# Reading a minibinder interface on a RinA family regulator

The binder covers a largely basic surface of its target, a bacterial transcriptional regulator of the RinA family. The site combines the N-terminal helix with a loop and helices nearer the C-terminus, and its lysines and arginines lie among exposed aromatic and aliphatic side chains.

Target sequence: MRTSTFNYIKDILADFYKTEEYIRQREEELRHPYQEADLNAGIRGQGLHSVVTERMAITIAMDRRLWNLERNRDIIKNCLAEADEQTRVIIEELYMKKRPSLTLIGLAQQLFISKSQAYKLRNHFFEAVADELGM

The starting design is a 65-residue minibinder that meets this surface with two helices: SELERLTKELEDTYEVWLNIRRELYQARAEYGPDDPYSRQNEIDWKNVGLEVLELIRQVKAVAAQ

The predicted pose of the binder on its target:
Amino acid sequence: MRTSTFNYIKDILADFYKTEEYIRQREEELRHPYQEADLNAGIRGQGLHSVVTERMAITIAMDRRLWNLERNRDIIKNCLAEADEQTRVIIEELYMKKRPSLTLIGLAQQLFISKSQAYKLRNHFFEAVADELGM
Amino acid sequence: SELERLTKELEDTYEVWLNIRRELYQARAEYGPDDPYSRQNEIDWKNVGLEVLELIRQVKAVAAQ
């Protein structure tokens, strides 16, 4: 696996929960377009709200960055769902926490597997993600 | 064969060493060299390096038989 692909997958994993929150917030804005306007009392007319709502929906639907985030989120969700439990623990503890507290070796000890096996499980997951990404 | 087994173990252990080295450099860049995560990765890297050296000695000894 190329270093650039490996680092890209690390970034997707590290951002996974932040990406979920971002997607949720964008969807909530579509459902409740008047939340900021309600605080100001001066905004009126369904025409203005309709334009804002339509512009937000078009922006979200046409936002290439949002599409890539949703695709990456779904790939990670599916790969995690298909992984065995030992693999999920390794990925979540090493790559999905803001501050990892265990090294690969420390985690292998906790899982009662060899350091070589822990590394192979990690690599297998990264290869599966890379395949889904077309990389 | 014992030679094939040891050679496989050497290859696997060397791959672990390379991966810990990568993690160590990334941890140092992100958290600094004195951070507990960086220091533990350094310890792990050095210990695995000693294992690689021992496996090299074992492979050489078996190959000389």

On binder helix 1, Val16 and Asn19 lie against target Tyr119, while Gln26 hydrogen-bonds to target Asn7 and Lys10. Asp35, in the binder's connecting loop, pairs with target Arg99. On helix 2, Gln40, Asn41 and Asp44 gather around target Thr103.

Every structure and binding outcome here comes from computation, with no experimental measurement behind it. Each variant is made from, and compared with, the working design, meaning the best sequence so far. Edits always refer to binder positions.

## 1. A64G

A64G leaves predicted affinity about the same. Position 64 lies at the far end of helix 2, where neither alanine nor glycine keeps contact with the target. Glycine generally destabilizes helices, but that probably matters little so near the terminus. Ala64 stays.

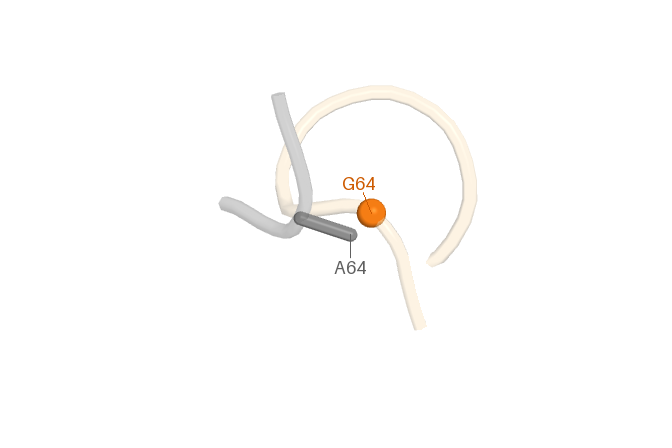
A64G is shown with the old side chain in gray and the new in orange; target residues, blue in close-ups, are too distant to appear here. These views use one predicted model apiece and draw its polar contacts as dashes; the text follows the consensus of the predictions, so the two can differ.

## 2. Y37F

The Y37F variant scores level with the working design. Tyr37, on helix 2, rests against Pro100, Leu102 and Thr103 of the target loop. Phenylalanine keeps these partners and also reaches target Leu94, suggesting that the hydroxyl is dispensable. Elsewhere, binder Glu23 gains a hydrogen bond to target Tyr95 and a salt bridge to Arg122, without net benefit. The edit is not kept.

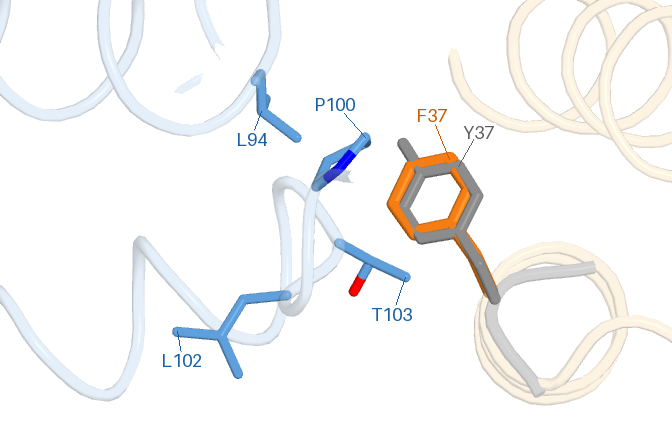
Y37F is shown with target Leu94, Pro100, Leu102 and Thr103.

## 3. E51F

With E51F, predicted affinity decreases sharply. Glu51, on helix 2, forms a salt bridge with target Lys115, whereas the variant cannot be placed reliably on the target. The cost could come from the lost charge pair or from putting a bulky, nonpolar ring in a polar spot, and this edit cannot separate the two. Glu51 remains.

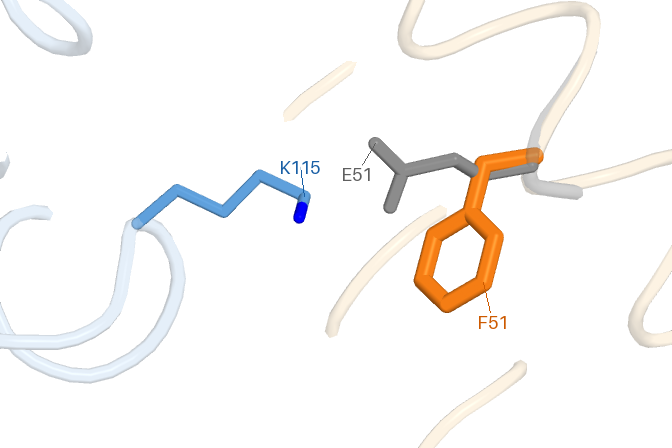
E51F appears beside target Lys115.

## 4. Y37I

Y37I underperforms in silico and is set aside. Tyrosine covers target Pro100, Leu102 and Thr103, but with isoleucine the binding arrangement becomes uncertain. Isoleucine is hydrophobic, like the tolerated phenylalanine, so shape may be the problem: it branches right next to the backbone and could sit awkwardly between helix 2 and the target loop.

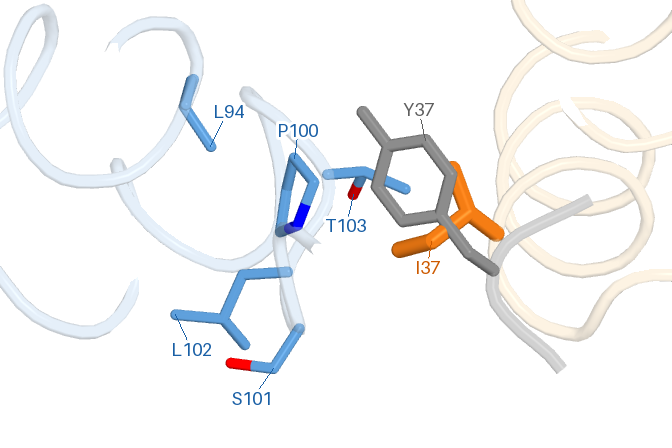
Y37I is drawn with target Leu94 and Pro100 through Thr103.

## 5. D12Y

Predicted affinity is lower for D12Y. Asp12, on helix 1, pairs with target Lys120, and tyrosine replaces its small, charged side chain with a large, neutral one. The variant has no dependable bound model, so both added bulk and lost charge remain possible explanations. The working design keeps Asp12.

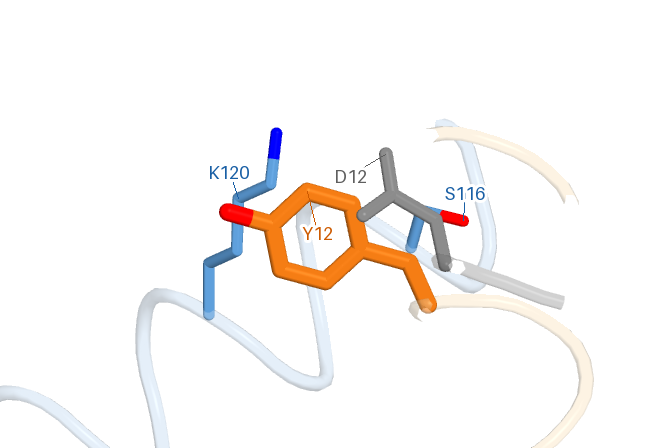
D12Y is shown near target Ser116 and Lys120.

## 6. I20F

I20F scores below the working design and is dropped. Ile20 sits on helix 1 against target Ile105. The prediction does not settle on a placement for the phenylalanine variant, but a reasonable inference is that there is too little room for a rigid aromatic ring here, however suitable its hydrophobicity.

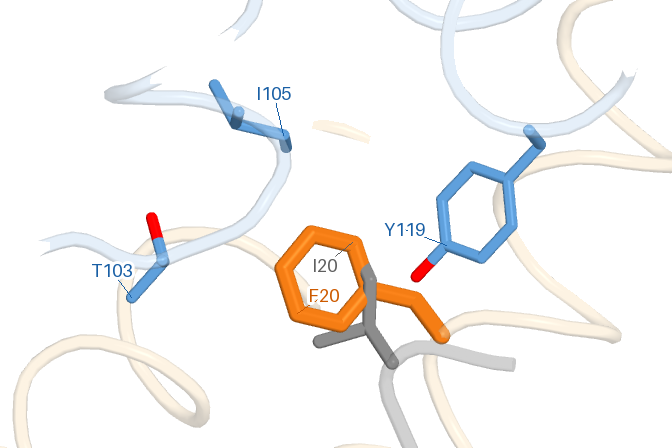
I20F appears with target Thr103, Ile105 and Tyr119.

## 7. E23R

The modelled interface deteriorates greatly with E23R. Glu23, on helix 1, makes a salt bridge with target Lys10, and reversing its charge leaves no trustworthy bound structure. Arginine would bring positive charge toward target Lys10 and Arg122, making repulsion a likely cause, perhaps compounded by its length. The edit is discarded.

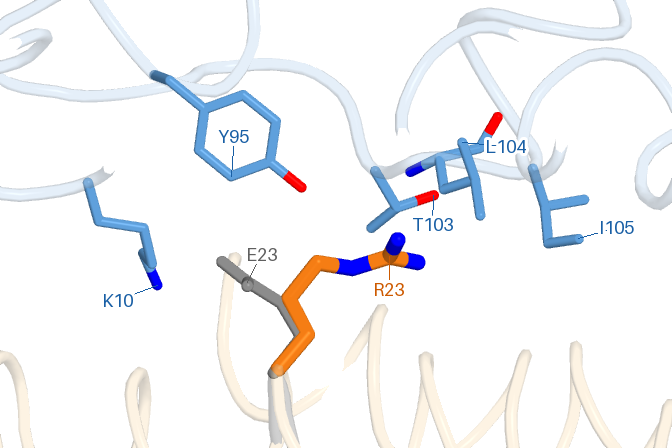
The E23R variant is laid onto the earlier design's pose, with target Lys10, Tyr95, Thr103, Leu104 and Ile105.

## 8. E23D

With E23D, predicted affinity increases, and this variant becomes the working design. Where glutamate pairs with target Lys10, aspartate forms a salt bridge with target Arg122 and a hydrogen bond to Tyr119. Binder Asn19 also gains a hydrogen bond to target Asn123.

The two acids carry the same charge and differ by a single methylene group. The shorter reach seems to position the carboxylate better for Tyr119 and Arg122. Even a conservative edit can change a residue's partners.

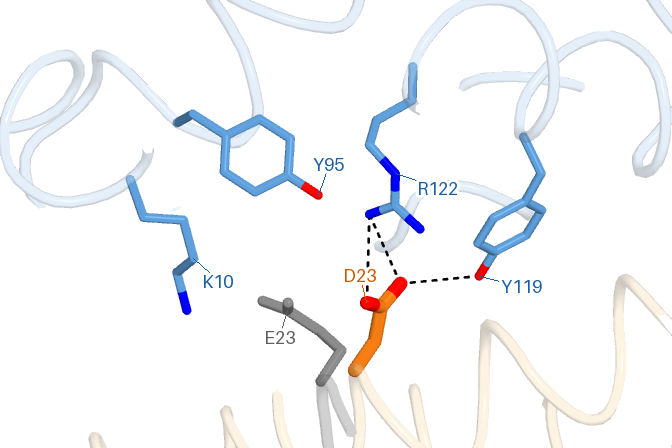
E23D is shown among target Lys10, Tyr95, Tyr119 and Arg122.

## 9. I20A

I20A outperforms the working design in silico by a wide margin and is carried forward alongside E23D. Before the edit, Ile20 presses against target Ile105 and Tyr119; alanine only grazes them.

Contacts shift elsewhere too. Binder Asp44 now nestles against target Thr103, and binder Arg22 no longer lies near the like charge of target Arg122. Binder Asp12 loses its salt bridge to target Lys120, and binder Asn19 its hydrogen bond to Arg122. Taken with I20F, this suggests that bulk at position 20 acts as a wedge, and that removing it lets the binder seat better overall.

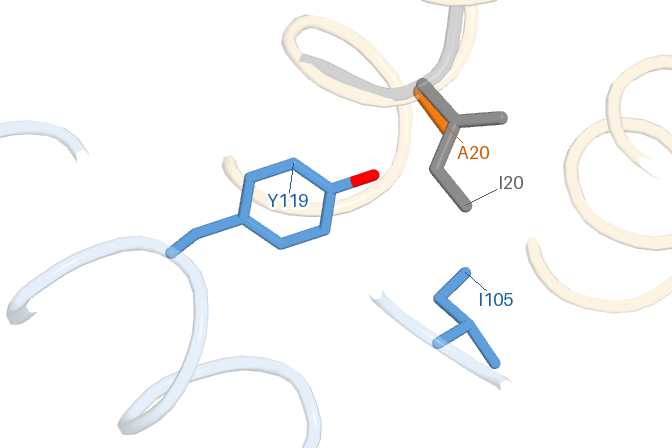
I20A is drawn with target Ile105 and Tyr119.

## 10. R22F

The modelled interface improves with R22F, which joins E23D and I20A in the working design. Arg22, on helix 1, makes only glancing contact with target Met1, Arg2, Thr3 and Phe6. Phenylalanine settles against Thr3 and Phe6. Its ring probably matches this partly aromatic patch better than a flexible, charged chain does, and shedding a positive charge near a basic surface may also help.

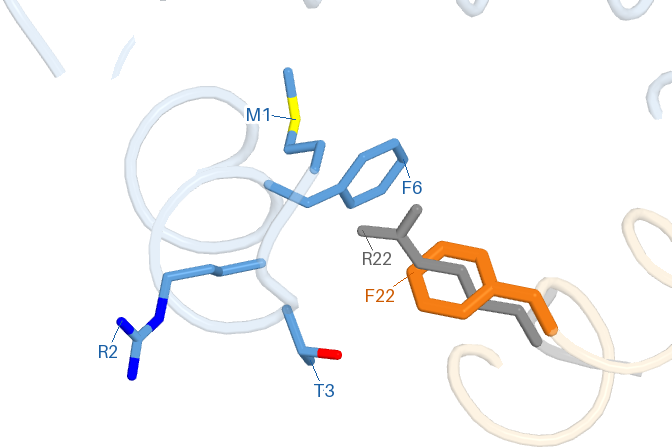
R22F appears with target Met1, Arg2, Thr3 and Phe6.

## 11. D12E

D12E makes no appreciable difference to predicted affinity. In the current working design, Asp12 merely brushes target Ser116. The longer glutamate reaches Lys120 as well, but only lightly and without restoring the salt bridge. Position 12 now appears peripheral, and Asp12 is retained.

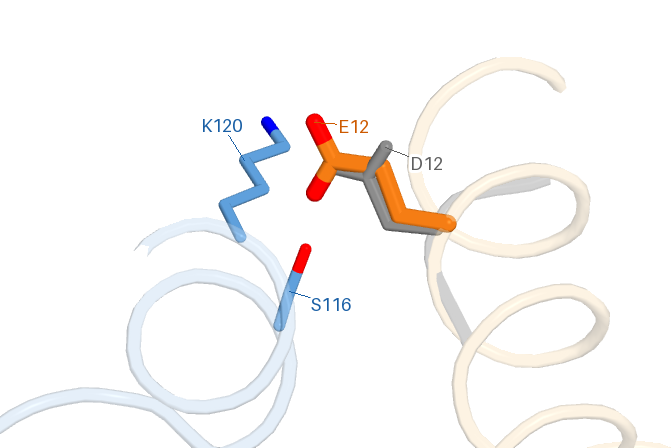
D12E is shown beside target Ser116 and Lys120.

## 12. Y37S

Y37S performs on a par with the working design in silico and is not adopted. Serine gives up the ring's contacts with target Pro100, Leu102 and Thr103, and binder Asp44 loses its packing against Thr103.

The contacts do not explain why these losses cost so little. An aromatic ring is evidently optional in this background. The earlier isoleucine penalty may reflect that residue's shape, or a starting design that tolerates less change.

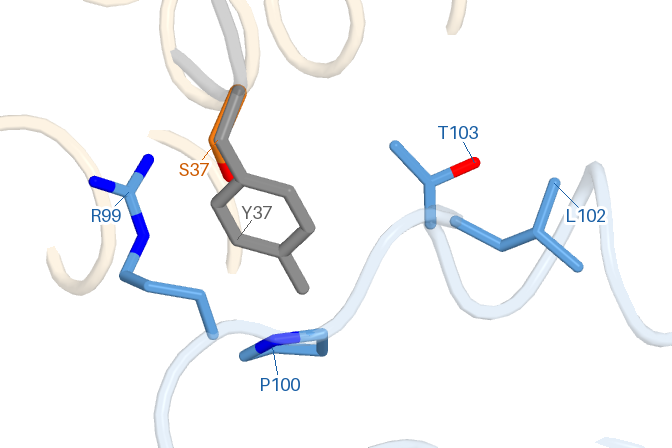
Y37S is drawn with target Arg99, Pro100, Leu102 and Thr103.

## 13. D23S

Predicted affinity decreases with D23S, so Asp23 stays. Aspartate lies against target Tyr119, hydrogen-bonds to it and pairs with Arg122, while serine scarcely reaches either residue. Shortening the side chain is therefore not enough. The glutamate, arginine and serine variants together suggest that this position needs both negative charge and a suitable length.

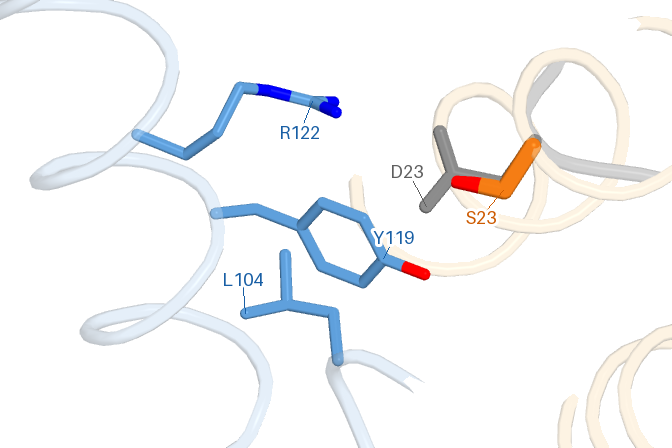
D23S appears with target Leu104, Tyr119 and Arg122.

## 14. D12L

The D12L variant scores about the same as the working design and is not kept. Aspartate skims target Ser116, and leucine skims both Ser116 and Lys120. Charge here seems unimportant once the salt bridge is absent. The D12Y penalty belongs to a background that still has that bridge, so the results are not directly comparable.

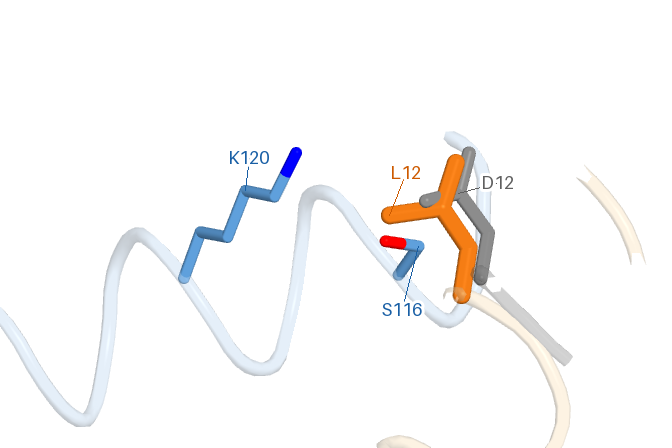
D12L is shown with target Ser116 and Lys120.

## 15. Y31W

With Y31W, predicted affinity holds steady. Tyr31, at the end of helix 1, leans on target Arg99, and the larger tryptophan extends this contact to Pro100. There appears to be room for a bigger ring beside the target loop, but little reward for supplying one. Tyr31 remains.

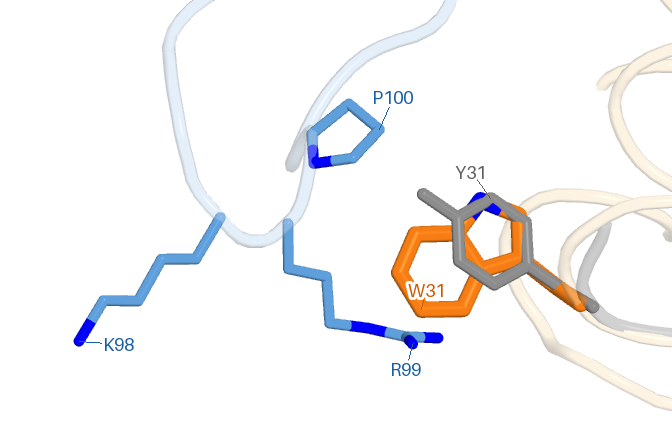
Y31W is drawn beside target Lys98, Arg99 and Pro100.

## 16. A20Y

A20Y underperforms in silico, and the working design keeps Ala20. Alanine hardly meets target Ile105 and Tyr119, whereas tyrosine lies against Leu104, Ile105, Lys115 and Tyr119 and hydrogen-bonds to the Lys115 backbone.

Meanwhile, hydrogen bonds disappear between binder Asn19 and target Asn123, and between binder Asp23 and target Tyr119. The ring probably makes its contacts by pushing neighboring residues out of position, consistent with the phenylalanine and alanine results. More contact at one residue can mean a poorer fit overall.

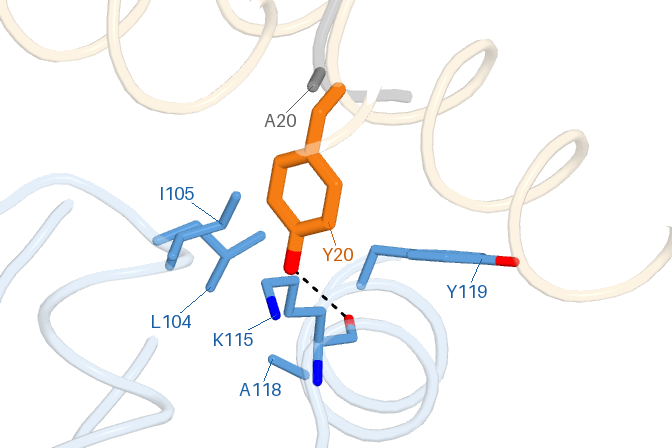
A20Y is shown among target Leu104, Ile105, Lys115, Ala118 and Tyr119.

## 17. V16E

Predicted affinity is essentially unchanged by V16E. Val16, on helix 1, fits against target Lys115, Ser116 and Tyr119. Glutamate preserves this packing and adds a salt bridge to Lys115 and hydrogen bonds to the side chain and backbone of Ser116. However, binder Asp23 loses its hydrogen bond to target Tyr119. That loss, and the cost of stripping water from a carboxylate, may cancel the gains. Val16 is retained.

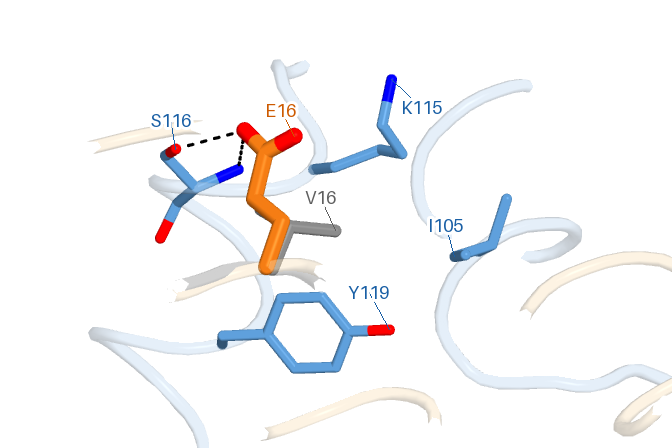
V16E appears with target Ile105, Lys115, Ser116 and Tyr119.

## 18. E30Q

E30Q roughly matches the working design in silico and is not carried forward. Glu30, late in helix 1, forms a salt bridge with target Lys10, and glutamine substitutes a hydrogen bond to the same residue. A neutral polar partner seems sufficient, as is often the case where water screens surface charges.

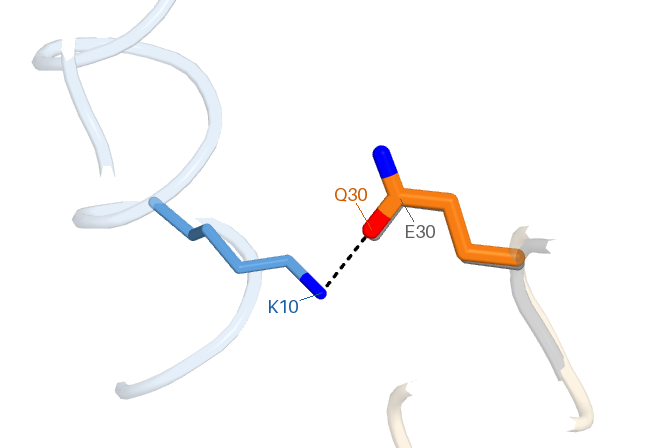
E30Q is drawn with target Lys10.

## 19. E51R

E51R has little effect on predicted affinity, and Glu51 stays. The salt bridge with target Lys115 disappears, arginine finds no lasting partner, and binder Val48 also loses its packing against Lys115.

The bridge thus seems dispensable in this background. Flexible, water-loving arginine may simply turn toward solvent. The large E51F penalty could then reflect the nonpolar ring or the greater sensitivity of the starting design.

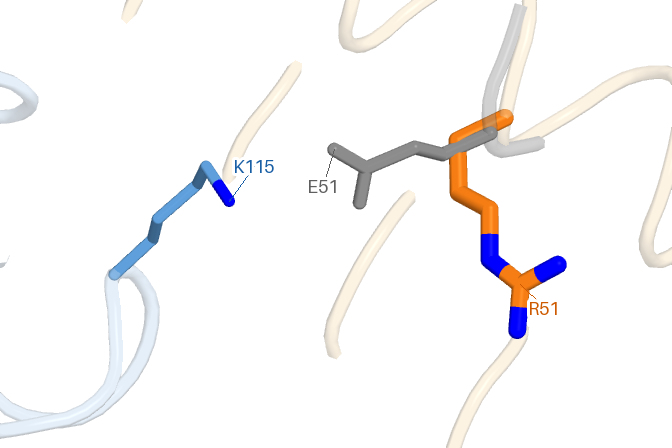
E51R is shown near target Lys115.

## What this target wants from a binder

The best design overall combines I20A, R22F and E23D. Its predicted affinity is far higher than that of the start, and its interface is modelled with confidence.

Final sequence: SELERLTKELEDTYEVWLNARFDLYQARAEYGPDDPYSRQNEIDWKNVGLEVLELIRQVKAVAAQ

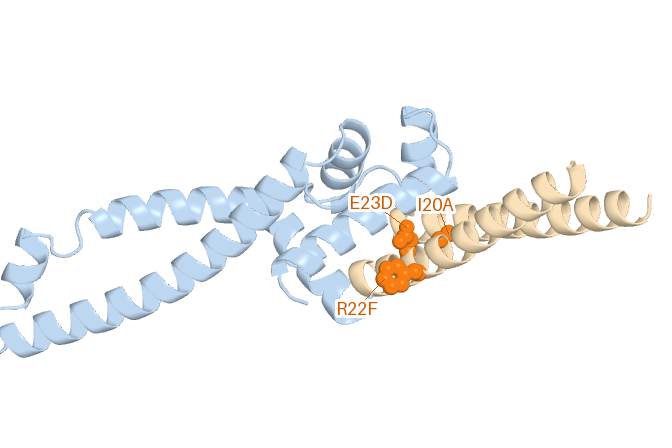
The whole final complex shows the target in pale blue and the binder in pale orange, with the side chains changed by I20A, R22F and E23D as orange spheres.

The clearest preferences cluster on binder helix 1. The predictions favor a small side chain at position 20, facing target Ile105 and Tyr119, where alanine gives the largest gain. At 22 they favor phenylalanine against target Thr3 and Phe6, and at 23 a short acid that engages target Tyr119 and Arg122.

Around this center, binder Val16 and Asn19 lie against target Tyr119, Gln26 and Glu30 engage target Lys10, Tyr31 and Asp35 meet target Arg99, and helix 2 covers target Thr103. Several of these residues are never edited, so their contributions are unknown. Once the three retained edits are present, the predictions tolerate, one at a time, glutamate or leucine at 12, glutamate at 16, glutamine at 30, tryptophan at 31, serine at 37 and arginine at 51.

The predictions disfavor bulk at 20 and arginine or serine at 23. In the starting background, they also disfavor tyrosine at 12, isoleucine at 37 and especially phenylalanine at 51. Overall, they favor an uncrowded helix 1 with a well-placed ring and carboxylate, and give little credit for the extra contacts tried at the margins.